# Minibinder design against ribosomal protein eL18

Target, large ribosomal subunit protein eL18 from a Candidatus Aenigmatarchaeota archaeon: MKRTGPTNPLLKELIRDLNRYKTKLWKDVAKRLERPSRRRARVNVAKFQRYCKDGEKIVVPGKVLGYGAIMKKVEVGAFQFSRDAKRKIEEAGGKVLELKEFAEKYKDGKGIRIME

Starting binder, 86 residues: HEEEEEEEEEYEEEEEEIEEEIYEALLALQDLIDIEREFRRSGESLSRKEQRYLRKELIETMRRLIRLYERLYEHRRERREARRRQ

Co-folded model of the target and the binder:
């Protein structure tokens, strides 16, 4: 079995940027993003409805998918979002940010929950 | 490289992915039921828009489950045929 590390230059740059904040949270997120693509997080919006409270701030070190229902208001940062995931989160009154922007907004990592 | 072992590993990985998707879809069905149950228990009512949204998601999840089980059946059949040819 042949294995390669991350080859996406945008992903490599993101990982480097996250590590520069020198917080436990962003180092942990960066570490999770270094996993092979098949092992990175894939989280459906249903999981936010299932486990989150209104107003929670969530980081997904991977992709957010649009299956299931969400009615809770959450602010989510992730590497990727499906079109349906973005629409559903925003229609519930929540907010979607690309991971780079999310990390810049919340550099100290306080109150941020990692979900996979 | 042993091509037969690589092919069998790919079949196993895909089968596990399909099974994981089925599990997640079943959880999504439970979530939809739990949302309505929570509103009923609290005395709150869902708006007509919210009811339509949940009904649509219920139907979509059921359709997804049917397609996933069809994929699993076809995948297992293909895997058995690949084994007989080897």

The target site combines a helical stretch around Q49 and R50, a loop from Y67 to M71, and nearby basic residues such as R38 and K88. The binder has an acidic N-terminal loop and two helices. Every structure and binding effect described here is computed, not measured. Each round changes binder residues in the best design so far.

## Helix 2 and the neighbouring face of helix 1

Round 1 makes E9→S and Y53→D. E9, in the N-terminal loop, has no steady contact. Y53, on helix 2, packs against target A69 and M71 and hydrogen-bonds to the I70 backbone. The predicted effect on affinity is detrimental, and no reliable pose emerges. Aspartate probably cannot replace the ring's reach and packing.

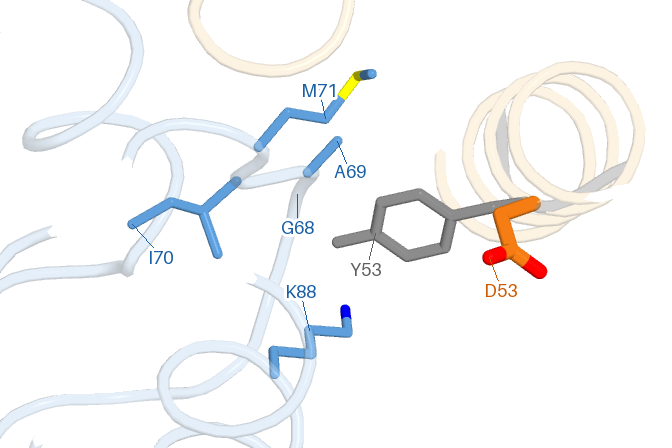
Y53→D overlaid on the earlier pose near target A69, I70 and M71, with the old side chain gray, the new one orange and target residues blue. Here and below, any dashes link polar atoms that lie close in one sampled model; only those that persist from model to model count as bonds in the text.

Round 2 makes E13→L, E24→D and A28→T. Loop residue E13 has no steady contact, while E24 and A28 on helix 1 graze target R50. With these engineered in, the target is predicted to find the binder a much tighter partner, and all three are carried forward. D24 hydrogen-bonds to target N44, T28 brushes target A46, R50 and G68, and L13 stays free. The shorter acid may suit N44, though no change is tested alone.

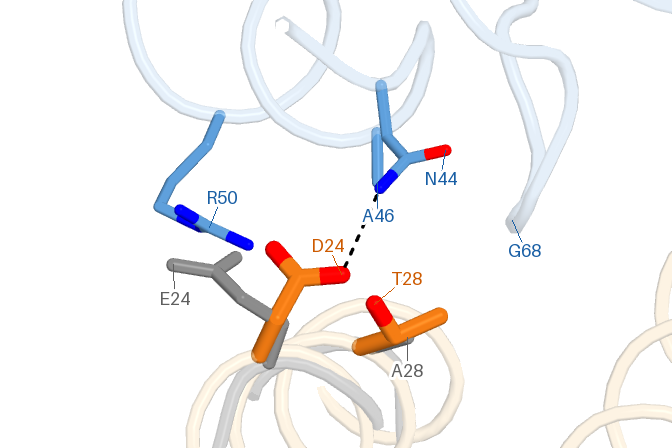
A28→T and E24→D near target N44, A46, R50 and G68.

Round 3 makes E50→K and Y53→R. Binder E50, on helix 2, lies against target M71, and Y53 contacts target A69 and I70. Adding these should make binding weaker. K50 loses its contact. R53 forms a salt bridge with target E91 but approaches target R87, so like-charge repulsion and lost packing may outweigh the gain.

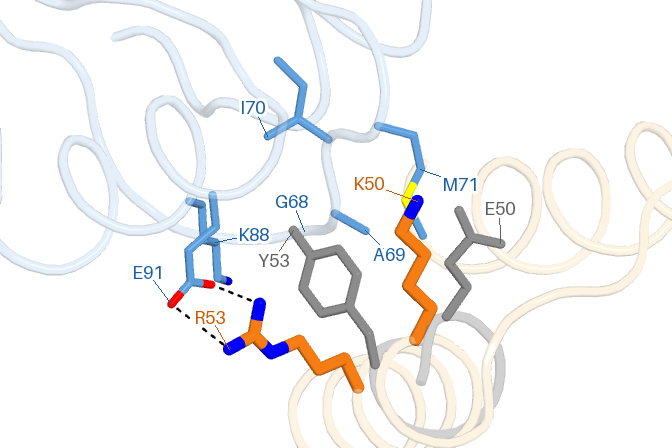
Y53→R and E50→K near target A69, I70, M71 and E91.

Round 4 makes T28→V, F39→I and Y53→E. T28 brushes target A46, R50 and G68, F39 on helix 1 rests on target M71, and Y53 meets target A69 and I70. Once these are introduced, the modelled interaction weakens sharply, leaving no dependable pose. Removing both aromatic rings plausibly uncovers the target loop.

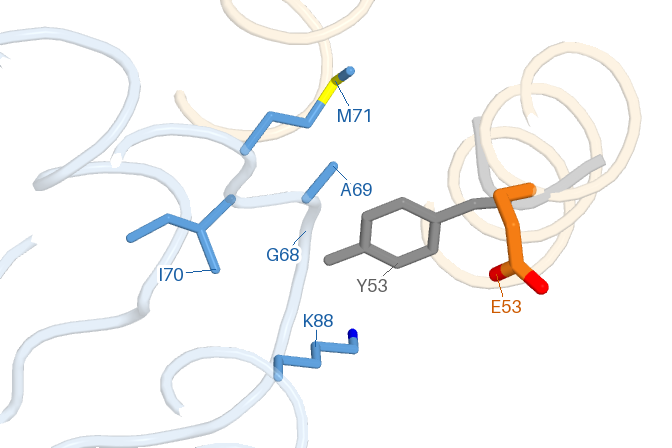
Y53→E overlaid on the earlier pose near target A69, I70 and M71.

## Around target R38 and R50

Round 5 makes E14→D and L27→M. Loop residue E14 has no steady contact, and L27 on helix 1 packs against target R50. The predicted effect on affinity is beneficial, and both are kept. The pose shifts, D14 grazes target R38, and M27 stays on R50. Flexible methionine may fit the arginine's hydrocarbon stem better, but the contacts do not settle which change helps.

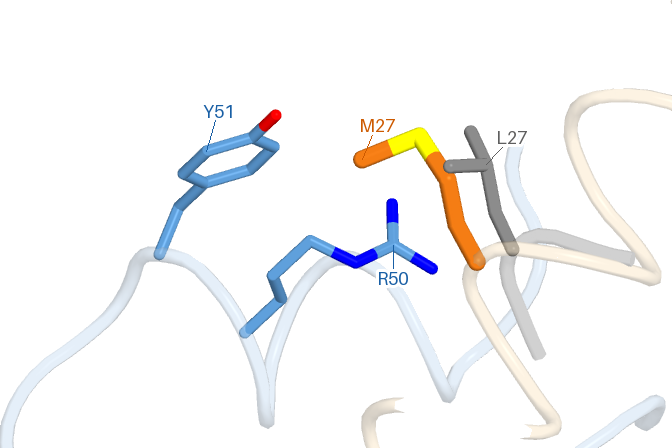
L27→M near target R50 and Y51.

Round 6 makes E8→Y, E17→D and Y53→W. Loop residue E8 is free, and E17 on helix 1 forms a salt bridge with target R38. Y53 now packs on target A69 and K88, still bonding to I70. The target is predicted to find this a far looser partner, with no trustworthy pose. Aspartate may fall short of R38, and tryptophan lacks tyrosine's hydroxyl.

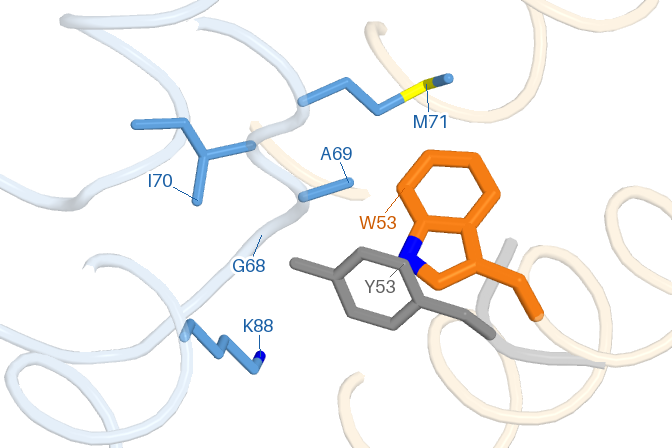
Y53→W near target A69, I70 and K88.

Round 7 makes Y11→H and D31→Q. Loop residue Y11 has no steady contact, while D31 on helix 1 packs against target R50 and forms a salt bridge with it. Adding these should make binding much weaker, and no reliable pose is found. Glutamine may give up the charge pairing without offering compact, nonpolar packing in return.

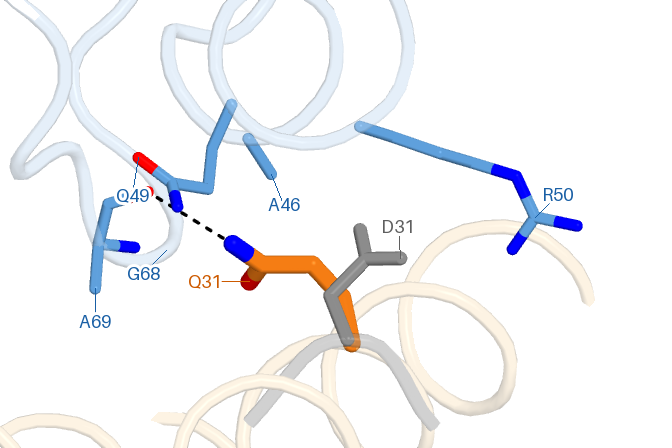
D31→Q near target A46, Q49 and R50.

Round 8 makes L13→I and L46→M, both in loops. L13 grazes target R38, and L46 grazes target M71. Once these are introduced, the computed interaction weakens greatly. The pose moves and neither new residue holds a contact. Such light losses do not explain so large an effect.

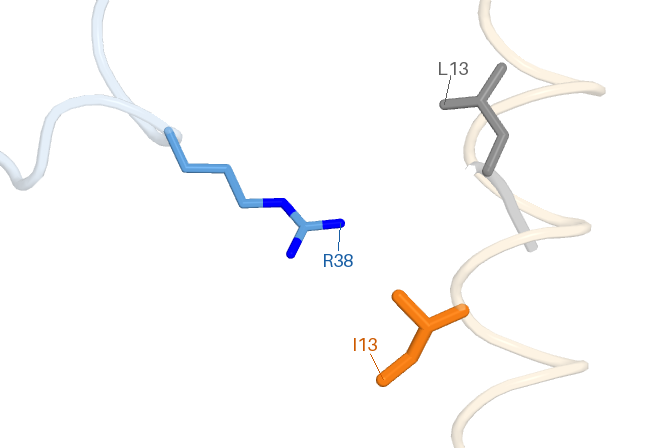
L13→I near target R38, with the old binder overlaid on the new pose.

Round 9 makes E12→D, D31→E and Y53→F. Loop residue E12 brushes target R38, D31 pairs with target R50, and Y53 contacts target A69, I70 and K88. The predicted effect on affinity is strongly detrimental, with no credible pose. Phenylalanine lacks the hydroxyl that likely bonds to I70, and glutamate may be too long for position 31.

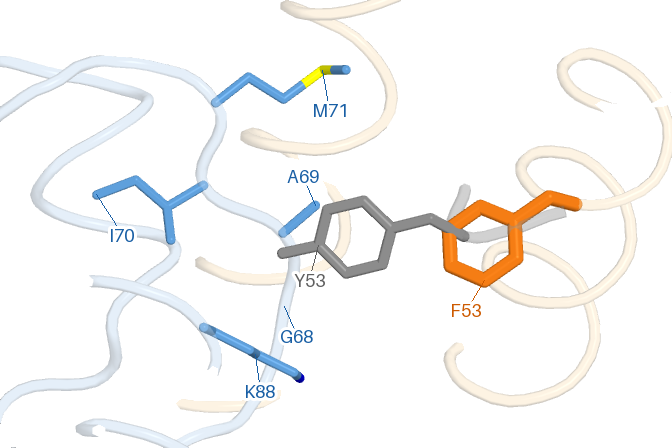
Y53→F overlaid on the earlier pose near target A69, I70 and K88.

## The N-terminal loop and contacts along target Y67–M71

Round 10 makes D31→Q, L32→W and R64→M. D31 pairs with target R50, its neighbour L32 grazes target A69, and R64 on helix 2 lies against target Y67. The target is expected to find this a much looser partner, and the pose is unresolved. Tryptophan may crowd the target loop, although either other change could be responsible.

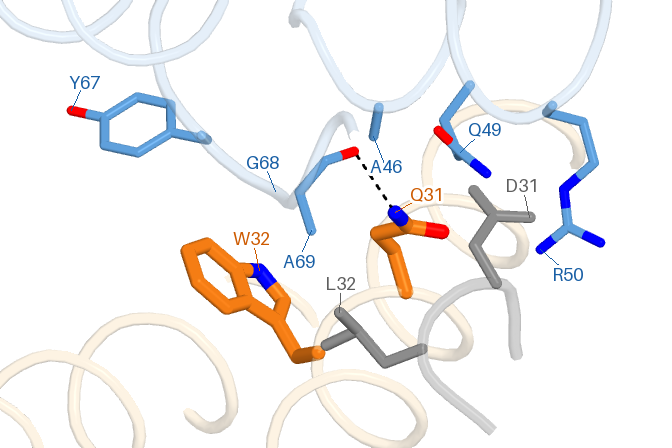
D31→Q and L32→W near target R50, Y67 and A69.

Round 11 makes E9→Q, E50→W and E57→Y. E9 brushes target S37, and E50 rests on target M71. E57, on helix 2, packs against target G68 and forms a salt bridge with target K88. Adding these should make binding far weaker, and no dependable pose appears. Losing the acid opposite K88 while adding bulky rings is a plausible cause.

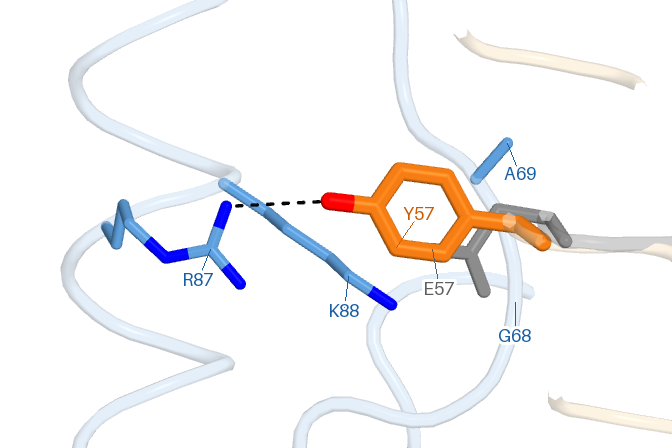
E57→Y near target G68, R87 and K88.

Round 12 makes E5→D, D31→R and I35→K. Loop residue E5 grazes target N8, D31 pairs with target R50, and I35 on helix 1 packs against target Q49. Once these are introduced, the modelled interaction weakens severely, without a reliable pose. The new positive charges near R50 probably repel it.

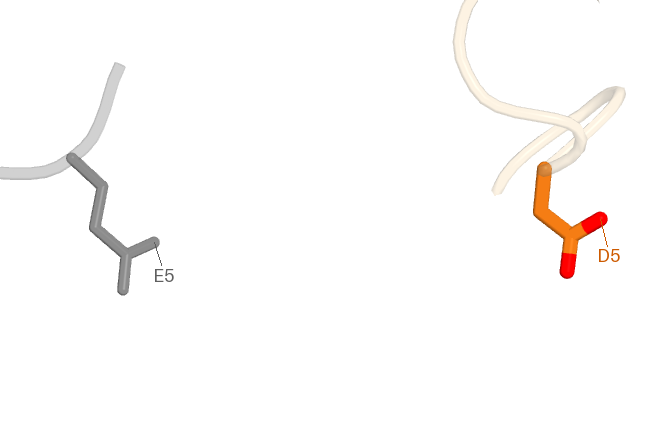
E5→D overlaid on the earlier pose, with no target residue close enough to draw.

Round 13 makes E3→T, Y53→I and R64→S. Loop residue E3 brushes target N8, Y53 contacts target A69, I70 and K88, and R64 rests on target Y67. The predicted effect on affinity is strongly detrimental, and the pose is uncertain. The shorter side chains on helix 2 probably cannot reach the target loop.

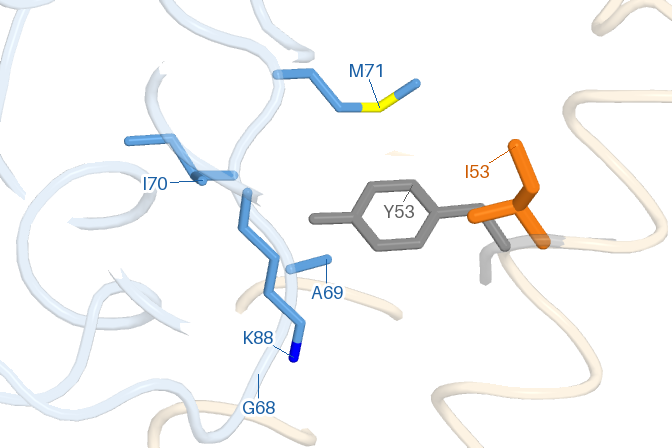
Y53→I overlaid on the earlier pose near target A69, I70 and K88.

Round 14 makes only E5→R, where the glutamate grazes target N8. The target is predicted to find this an essentially unchanged partner, and the change is not kept. R5 has no steady contact, the pose shifts, and binder Y53 loses its packing on target K88. Tolerance of a charge reversal suggests that position 5 contributes little.

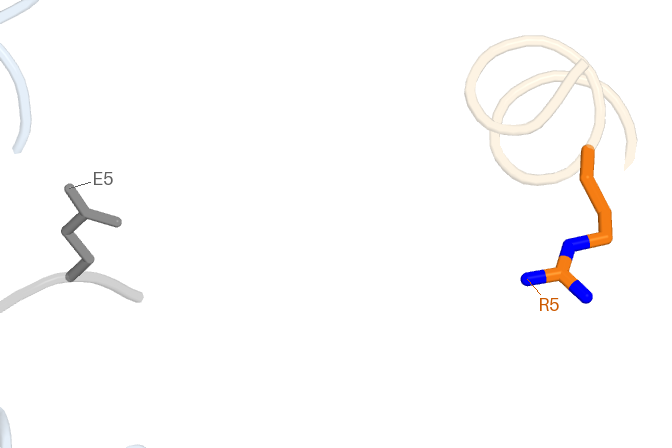
E5→R with the old binder overlaid on the new pose and no target residue close enough to draw.

## Around target Q49, R50 and M71

Round 15 makes E8→H, D31→Q and E50→F. E8 is free, D31 pairs with target R50, and E50 lies on target M71. Adding these should make binding much weaker. In a shifted pose, H8 stays free, Q31 packs on target Q49 and R50 without a salt bridge, and F50 rests on M71. Binder E57 gains a hydrogen bond to the target's G68 backbone. These contacts do not readily explain the size of the drop.

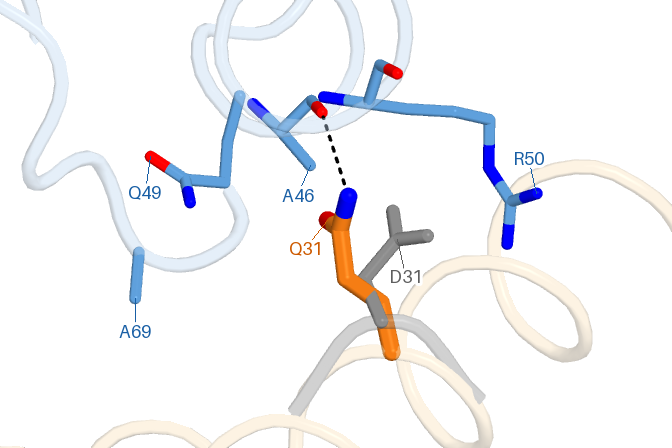
D31→Q near target A46, Q49 and R50.

Round 16 makes only D31→V, replacing the acid that packs and pairs with target R50. Once it is introduced, the predicted interaction strengthens, and V31 is carried forward. Valine packs against target A46, Q49 and R50. As the pose shifts, binder M27 gains packing on target A46 and K47, and binder L32 on target A69. The salt bridge is therefore dispensable in the model, probably because a compact, nonpolar side chain lets helix 1 sit more snugly.

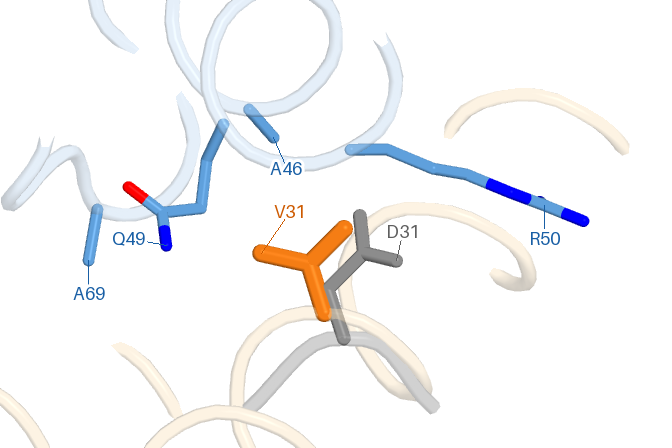
D31→V near target A46, Q49, R50 and A69.

Round 17 makes E17→D and Y53→R. E17 pairs with target R38, while Y53 packs on target A69, M71 and K88 and bonds to I70. The predicted effect on affinity is detrimental. D17 merely grazes target R39, and R53 again pairs with target E91 close to R87. The pose shifts: binder E50 and L54 leave target M71, while binder F39 meets it and L32 reaches target G68. These gains apparently cannot replace the original contacts.

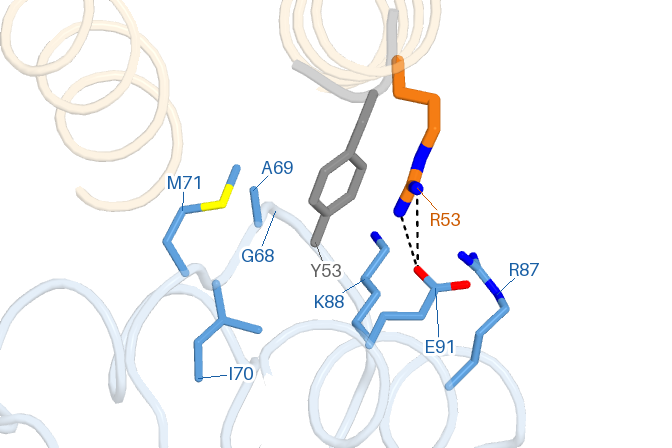
Y53→R near target I70, M71, R87 and E91.

Round 18 makes I35→L, F39→Y and I66→V. I35 packs against target Q49 and M71, while F39 and helix 2's I66 have no steady contact. The target is expected to find this much the same partner, and the changes are not kept. L35 retains both contacts and the other two stay free, though the pose shifts and binder L32 leaves target A69. Either aliphatic isomer seems to suit position 35.

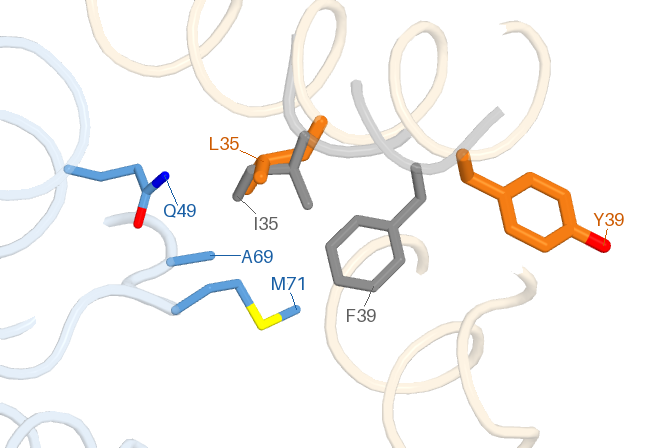
I35→L and F39→Y near target Q49, A69 and M71.

## The whole interface

The best design overall comes from round 16 and carries E13→L, E14→D, E24→D, L27→M, A28→T and D31→V. It has a confidently modelled interface and is predicted to bind far better than the start.

Final binder: HEEEEEEEEEYELDEEEIEEEIYDALMTLQVLIDIEREFRRSGESLSRKEQRYLRKELIETMRRLIRLYERLYEHRRERREARRRQ

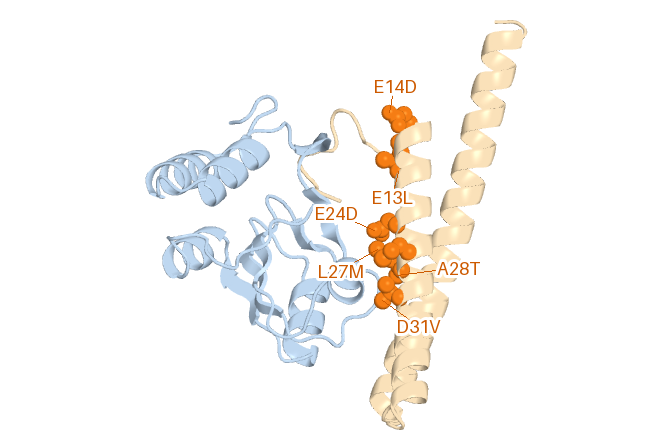
The final complex, with the target pale blue, the binder pale orange and side chains that differ from the start as orange spheres.

The predictions favor a largely nonpolar face on helix 1, with M27, T28, V31, L32 and I35 covering target A46, K47, Q49, R50, A69 and M71. Position 31 gives the clearest evidence, since valine alone improves on aspartate. Acids flank this face: binder E17 pairs with target R38, E21 with target R42, and D24 hydrogen-bonds to target N44.

On helix 2, the predictions favor tyrosine at 53, which combines packing with a hydrogen bond to the target's I70 backbone. Binder E50 and L54 cover target M71, E57 pairs with target K88, and R64 rests on target Y67.

The predictions argue against replacing Y53, placing long polar side chains at 31, shortening E17, or adding positive charge near target R50 and R87. These cautions are inferences, because each of those changes comes with others.